# Fitting a nanobody to a DUF5961 family protein

The starting design is a nanobody resting against a helix and nearby loops of its target, a DUF5961 family protein.

Target: MSNQEQTYLVRRSGERAGRLVQAQSIEEAAVAWLEVADAEDGELSVIVRPCDGHDEHCLVIDLGTGETRQC

Starting binder: QVQLAESGGGLVQPGGSLRLSCSASGGKGSILEMGWYRQAPGKQRELVASIRLVLPTPTNYADSVKGRFTISRDNVEKRVYLEMNNLKPEDTAVYYCNARRRQIDYWGQGTQVTVSS

Numbering is sequential along each chain, not by antibody convention. Binder S30, L32 and L55 lie against target residues including L63, L34 and V31, while binder R52, K78 and R102 form salt bridges with target E28, D41 and D38.

All structures and binding changes here are computed predictions, not observations. Each round makes substitutions in the reference, the best binder so far, and only improvements carry forward.

## Round 1

Problem: Binder G29 skims target A39 to D41, and binder S30 meets target L63. Would you expect G to K at position 29 and S to M at 30 to destabilise the complex?

Solution: Yes, it is likely destabilised. No reliable pose emerges to explain why.

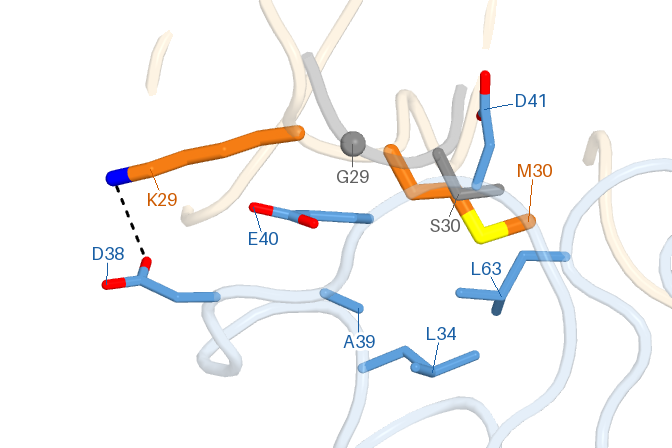
G to K at 29 and S to M at 30 (old gray, new orange) near target D41 and L63 (blue). Dashes in these pictures mark polar contacts in a single prediction; the text counts only contacts that most of the models share.

## Round 2

Problem: I introduce S to N at position 30, L to G at 53 and Q to Y at 103. The latter originals graze target G66 and E35, respectively. Does binding go down?

Solution: Yes, predicted binding drops. The binder's placement is uncertain, as is the cause.

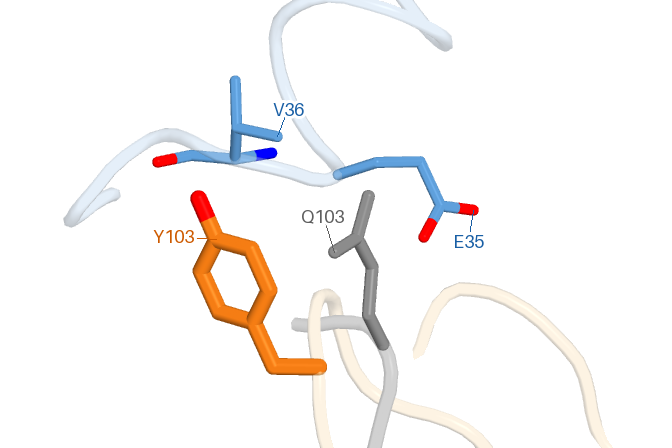
Q to Y at 103, overlaid on the earlier pose near target E35 and V36.

## Round 3

Problem: Binder R102 pairs with target D38. Would S to R at position 30, L to S at 53 and R to K at 102 raise or lower binding?

Solution: Lower it, the prediction says. Lysine keeps the charge, but no dependable structure shows whether the pairing survives.

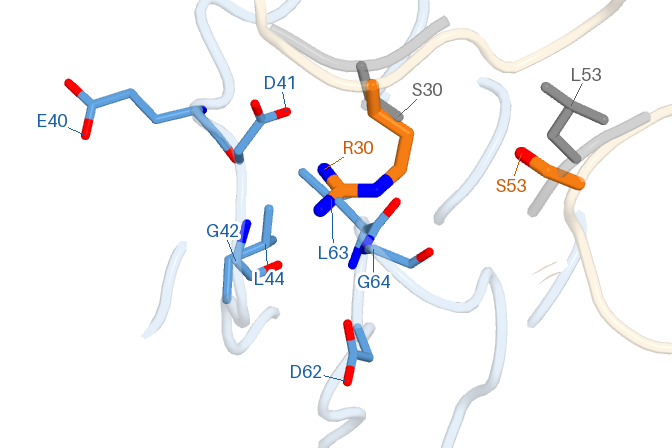
S to R at 30 and L to S at 53, overlaid on the earlier pose near target D41 and L63.

## Round 4

Problem: Take S to A at position 30, beside target L63, and L to M at 53, near target T65 and G66. Better, worse or tie?

Solution: A predicted tie, so the reference stands. Alanine still meets target L63, suggesting that serine's hydroxyl is dispensable.

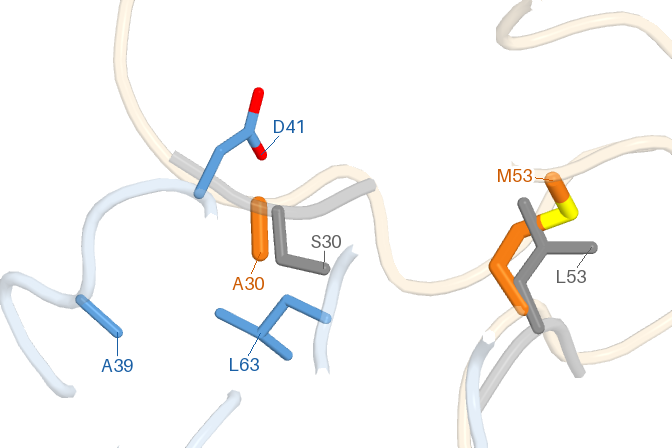
S to A at 30 and L to M at 53, with target A39, D41 and L63.

## Round 5

Problem: Consider S to Y at position 30, P to Y at 56 and D to N at 105. Of the originals, only serine steadily touches the target. Gain or loss?

Solution: A predicted gain, and this becomes the reference. Binder Y30 spans target L34, A39 and L63 and hydrogen-bonds to the backbone of target L34 and A37. Binder Y56 only brushes target E28, and binder N105 makes no steady contact. The ring at 30 plausibly fills a hydrophobic patch, though its contribution is not isolated.

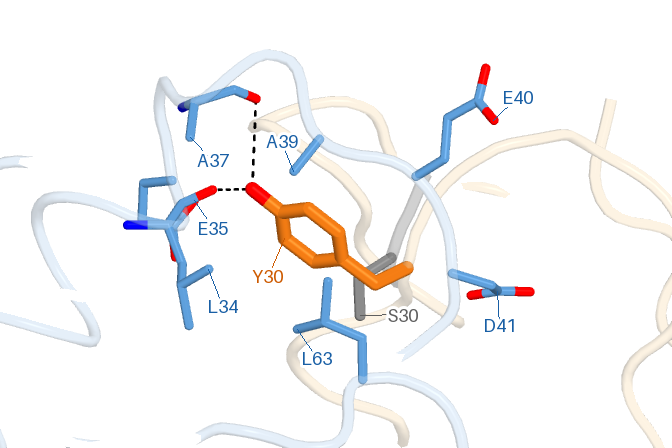
S to Y at 30, with target L34, A37, A39 and L63.

## Round 6

Problem: Binder L55 contacts target A30, V31, I61, G66 and T68; binder Q103 grazes target E35. Would L to V at position 55 and Q to L at 103 destabilise the complex?

Solution: No, it is likely stabilised, and both carry forward. Valine nestles against target E27, A30, V31 and I61, while leucine lies against target E35 with a backbone hydrogen bond. Binder V54 and Y56 now reach target L34 and T68, respectively, perhaps because the smaller valine lets CDR2 settle.

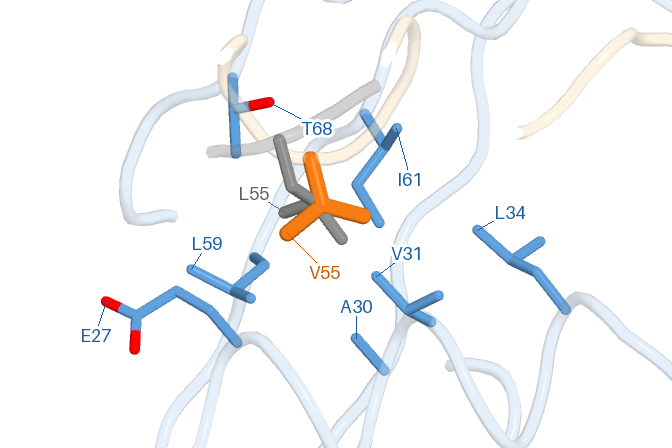
L to V at 55, with target A30, V31 and I61.

## Round 7

Problem: Binder R52 leans on target V31, and binder R100 salt-bridges target E35. If I introduce R to F at position 52 and R to Y at 100, does binding go down?

Solution: Yes, predicted binding drops sharply. Both partners stay in contact, but tyrosine offers a neutral hydrogen bond instead of the salt bridge. Losing positive charge probably hurts against this acidic helix.

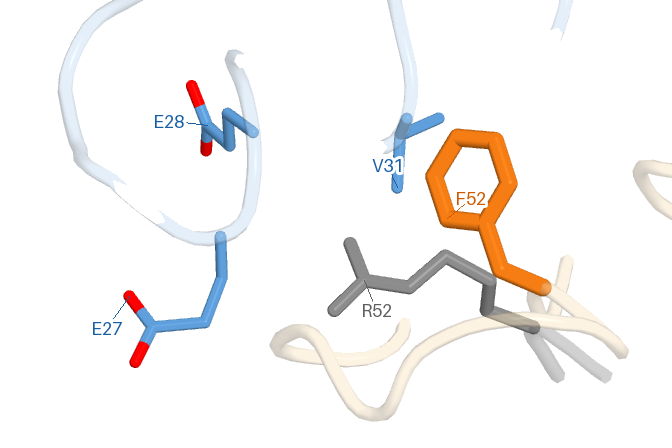
R to F at 52, with target E27, E28 and V31.

## Round 8

Problem: Binder Y30 hydrogen-bonds to target L34's backbone; binder L32 touches target L34 and E35. Relative to the reference, would Y to F at position 30 and L to I at 32 raise or lower binding?

Solution: Raise it, by prediction, and both join the reference. The hydrogen bond disappears while the packing partners remain, suggesting that nonpolar fit matters more than the hydroxyl.

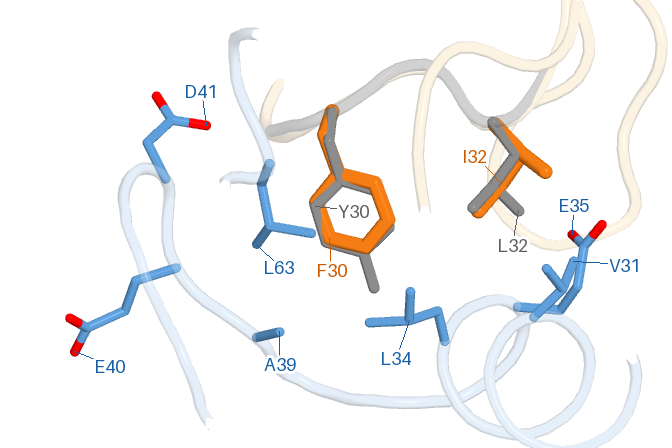
Y to F at 30 and L to I at 32, with target L34, E35 and L63.

## Round 9

Problem: Binder Y56 engages target E27, G66 and T68; binder R100 and L103 hold target E35. How would you tag Y to N at position 56, R to H at 100 and L to F at 103: better, worse or tie?

Solution: Far worse, as modelled. Asparagine scarcely reaches the target, histidine makes only a hydrogen bond, and phenylalanine shifts to target V36. Each loss could contribute.

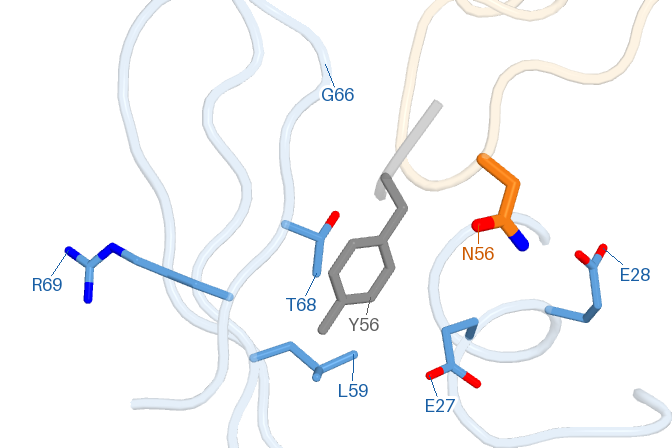
Y to N at 56, with target E27, G66 and T68.

## Round 10

Problem: Binder F30 covers target L34, A39 and L63. In your view, is F to A at position 30 with L to M at 103 a gain or a loss?

Solution: A predicted loss. Methionine preserves leucine's contacts with target E35, but alanine reaches only target L63, making the missing ring the likelier cause.

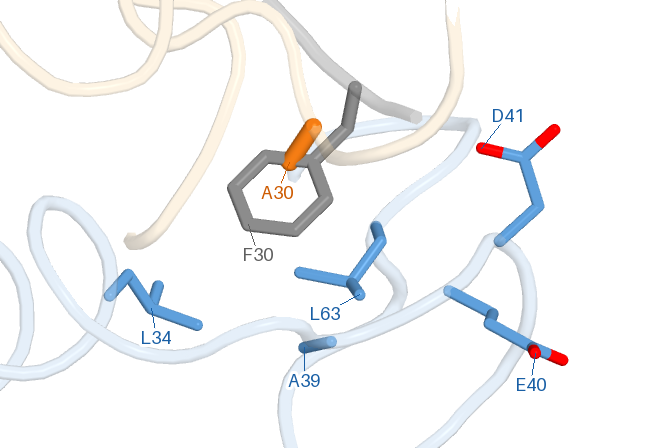
F to A at 30, with target L34, A39 and L63.

## Round 11

Problem: Binder V54 sits against target L34 and L63. Would you expect V to L at position 54, Y to L at 56 and L to I at 103 to destabilise the complex?

Solution: Yes, likely severely. No trustworthy pose remains. All the replacements are hydrophobic, hinting that shape matters too.

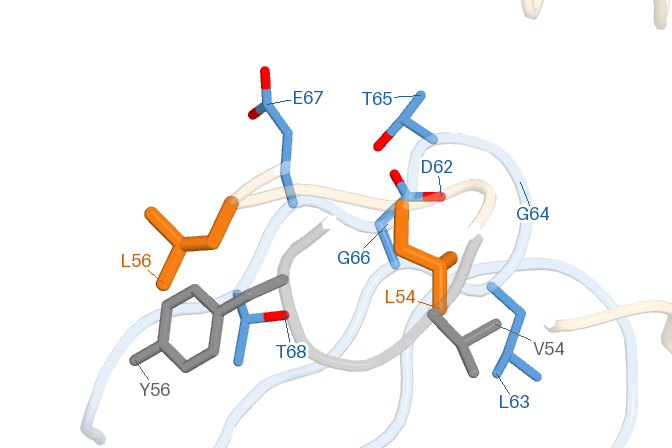
V to L at 54 and Y to L at 56, overlaid on the earlier pose near target L63 and T68.

## Round 12

Problem: Binder I32, L103 and, faintly, R101 touch target E35. If I introduce I to N at position 32, R to Q at 101 and L to A at 103, does binding go down?

Solution: Yes, predicted binding plunges. The arrangement is unresolved; lost nonpolar bulk and charge are both plausible causes.

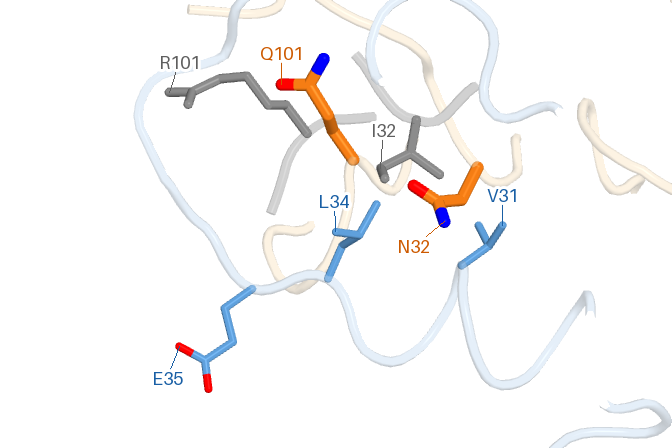
I to N at 32 and R to Q at 101, with target L34 and E35.

## Round 13

Problem: Binder R101 and R102 lightly touch the target between E35 and D38. Would R to F at position 101 and R to V at 102 raise or lower binding?

Solution: Lower it greatly, by prediction, leaving no clear pose. Arginines may attract this acidic stretch even without close contact.

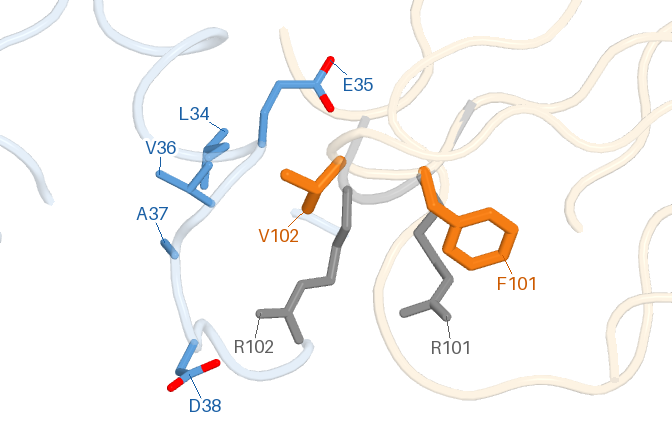
R to F at 101 and R to V at 102, overlaid on the earlier pose near target E35 and D38.

## Round 14

Problem: Take G to N at position 29, R to I at 52 and R to N at 102. Among the originals, only R52 makes firm contact, with target V31. Better, worse or tie?

Solution: Worse, as computed. Isoleucine keeps that contact, but binder Y56 loses target T68. This shift or the reduced charge may be responsible.

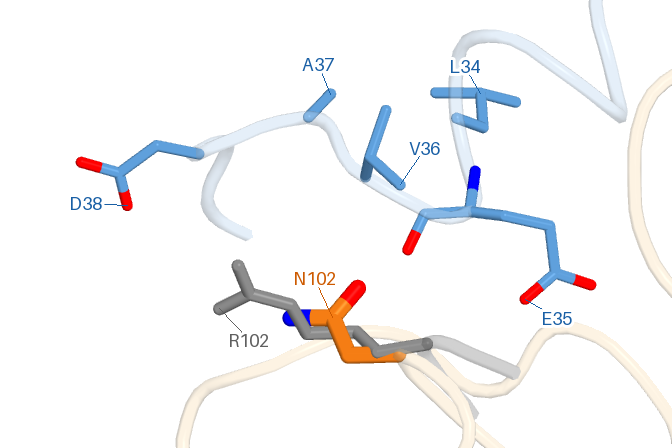
R to N at 102, with target L34 through D38.

## Round 15

Problem: Binder I32 rests on target L34 and E35; binder T57 skims target T65 and G66. Is I to R at position 32 with T to K at 57 a gain or a loss?

Solution: A large predicted loss, with no settled placement. Positive charge apparently does not help everywhere, and arginine may fit poorly beside target L34.

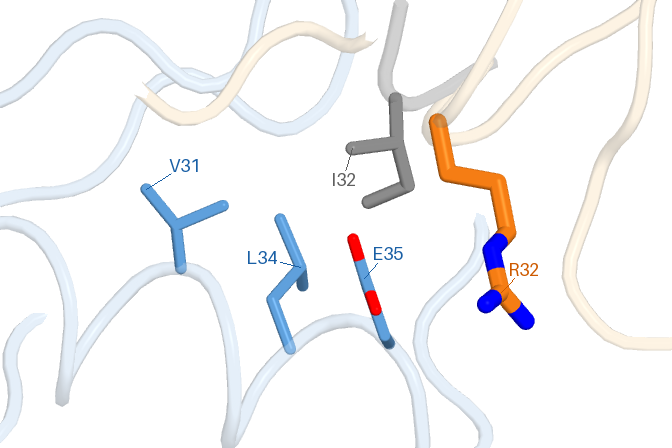
I to R at 32, with target V31, L34 and E35.

## Round 16

Problem: Binder V55 tucks against target A30, V31 and I61. Would F to Y at position 30, V to H at 55 and R to N at 102 destabilise the complex?

Solution: Yes, likely by a lot, and the pose is undetermined. Tyrosine at 30 fits earlier references, so suspicion falls on the bulkier, polar histidine or the lost charge.

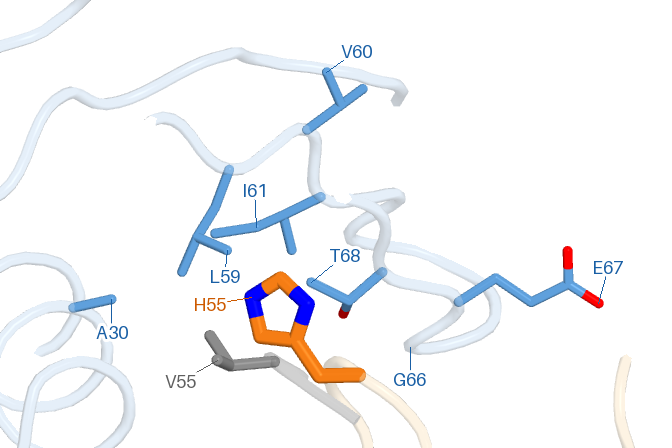
V to H at 55, overlaid on the earlier pose near target A30 and I61.

## Round 17

Problem: Binder L53 and L103 make backbone hydrogen bonds with target G66 and E35, respectively. If I introduce L to V at positions 53 and 103, does binding go down?

Solution: Yes, predicted binding falls steeply. No credible structure results, but valine's shorter reach or its branching near the backbone might disturb either site.

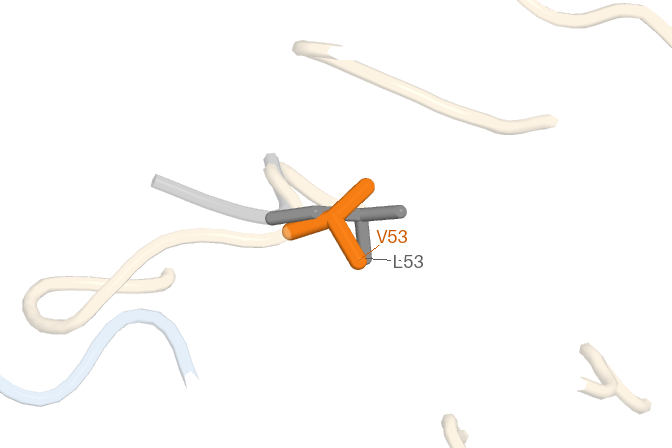
L to V at 53, overlaid on the earlier pose, with no target residue close enough to draw.

## Round 18

Problem: Binder F30 covers the patch around target L34; binder Y56 lies along target E27 and T68. Is F to A at position 30 with Y to P at 56 a gain or a loss?

Solution: A heavy predicted loss. Alanine retains only target L63, and proline, lacking a backbone NH, merely grazes target G66. Removing both rings probably strips away too much packing.

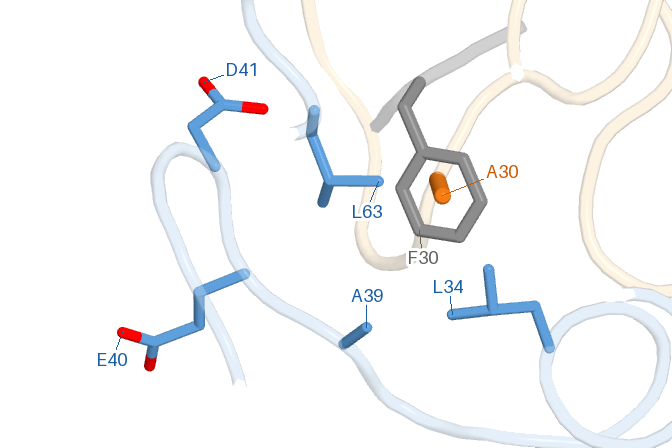
F to A at 30, with target L34, A39 and L63.

## What the target wants

The best design comes from round 8. Its predicted binding is far better than the start's, with moderate confidence in the modelled interface. It carries the new residues F30, I32, V55, Y56, L103 and N105.

Final binder: QVQLAESGGGLVQPGGSLRLSCSASGGKGFIIEMGWYRQAPGKQRELVASIRLVVYTPTNYADSVKGRFTISRDNVEKRVYLEMNNLKPEDTAVYYCNARRRLINYWGQGTQVTVSS

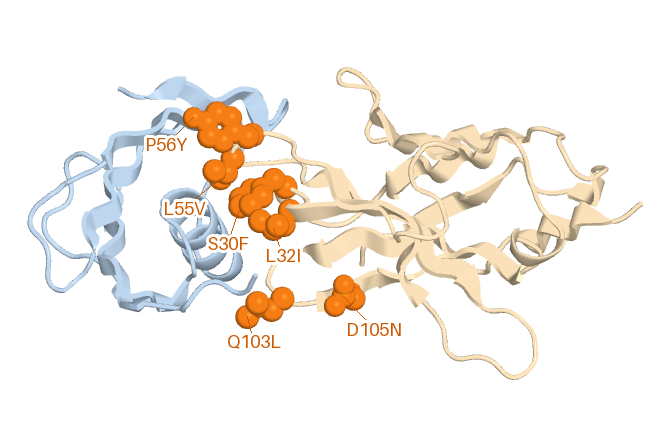
The final complex, target pale blue and binder pale orange, with substituted side chains as orange spheres.

The predictions favor an aromatic ring at binder position 30, over target L34, A39 and L63, and compact hydrophobic side chains at 32, 54 and 55 along the target helix. They favor tyrosine at 56 against target E27 and T68, backbone bonds from binder 53 and 56 to target G66, and arginine at 100 with leucine at 103 around target E35.

They disfavor removing those rings, placing polar side chains at binder 32 or 55, shortening the leucine at 103, and stripping arginines near the acidic surface. Because every round combines substitutions, each single-position preference remains an inference.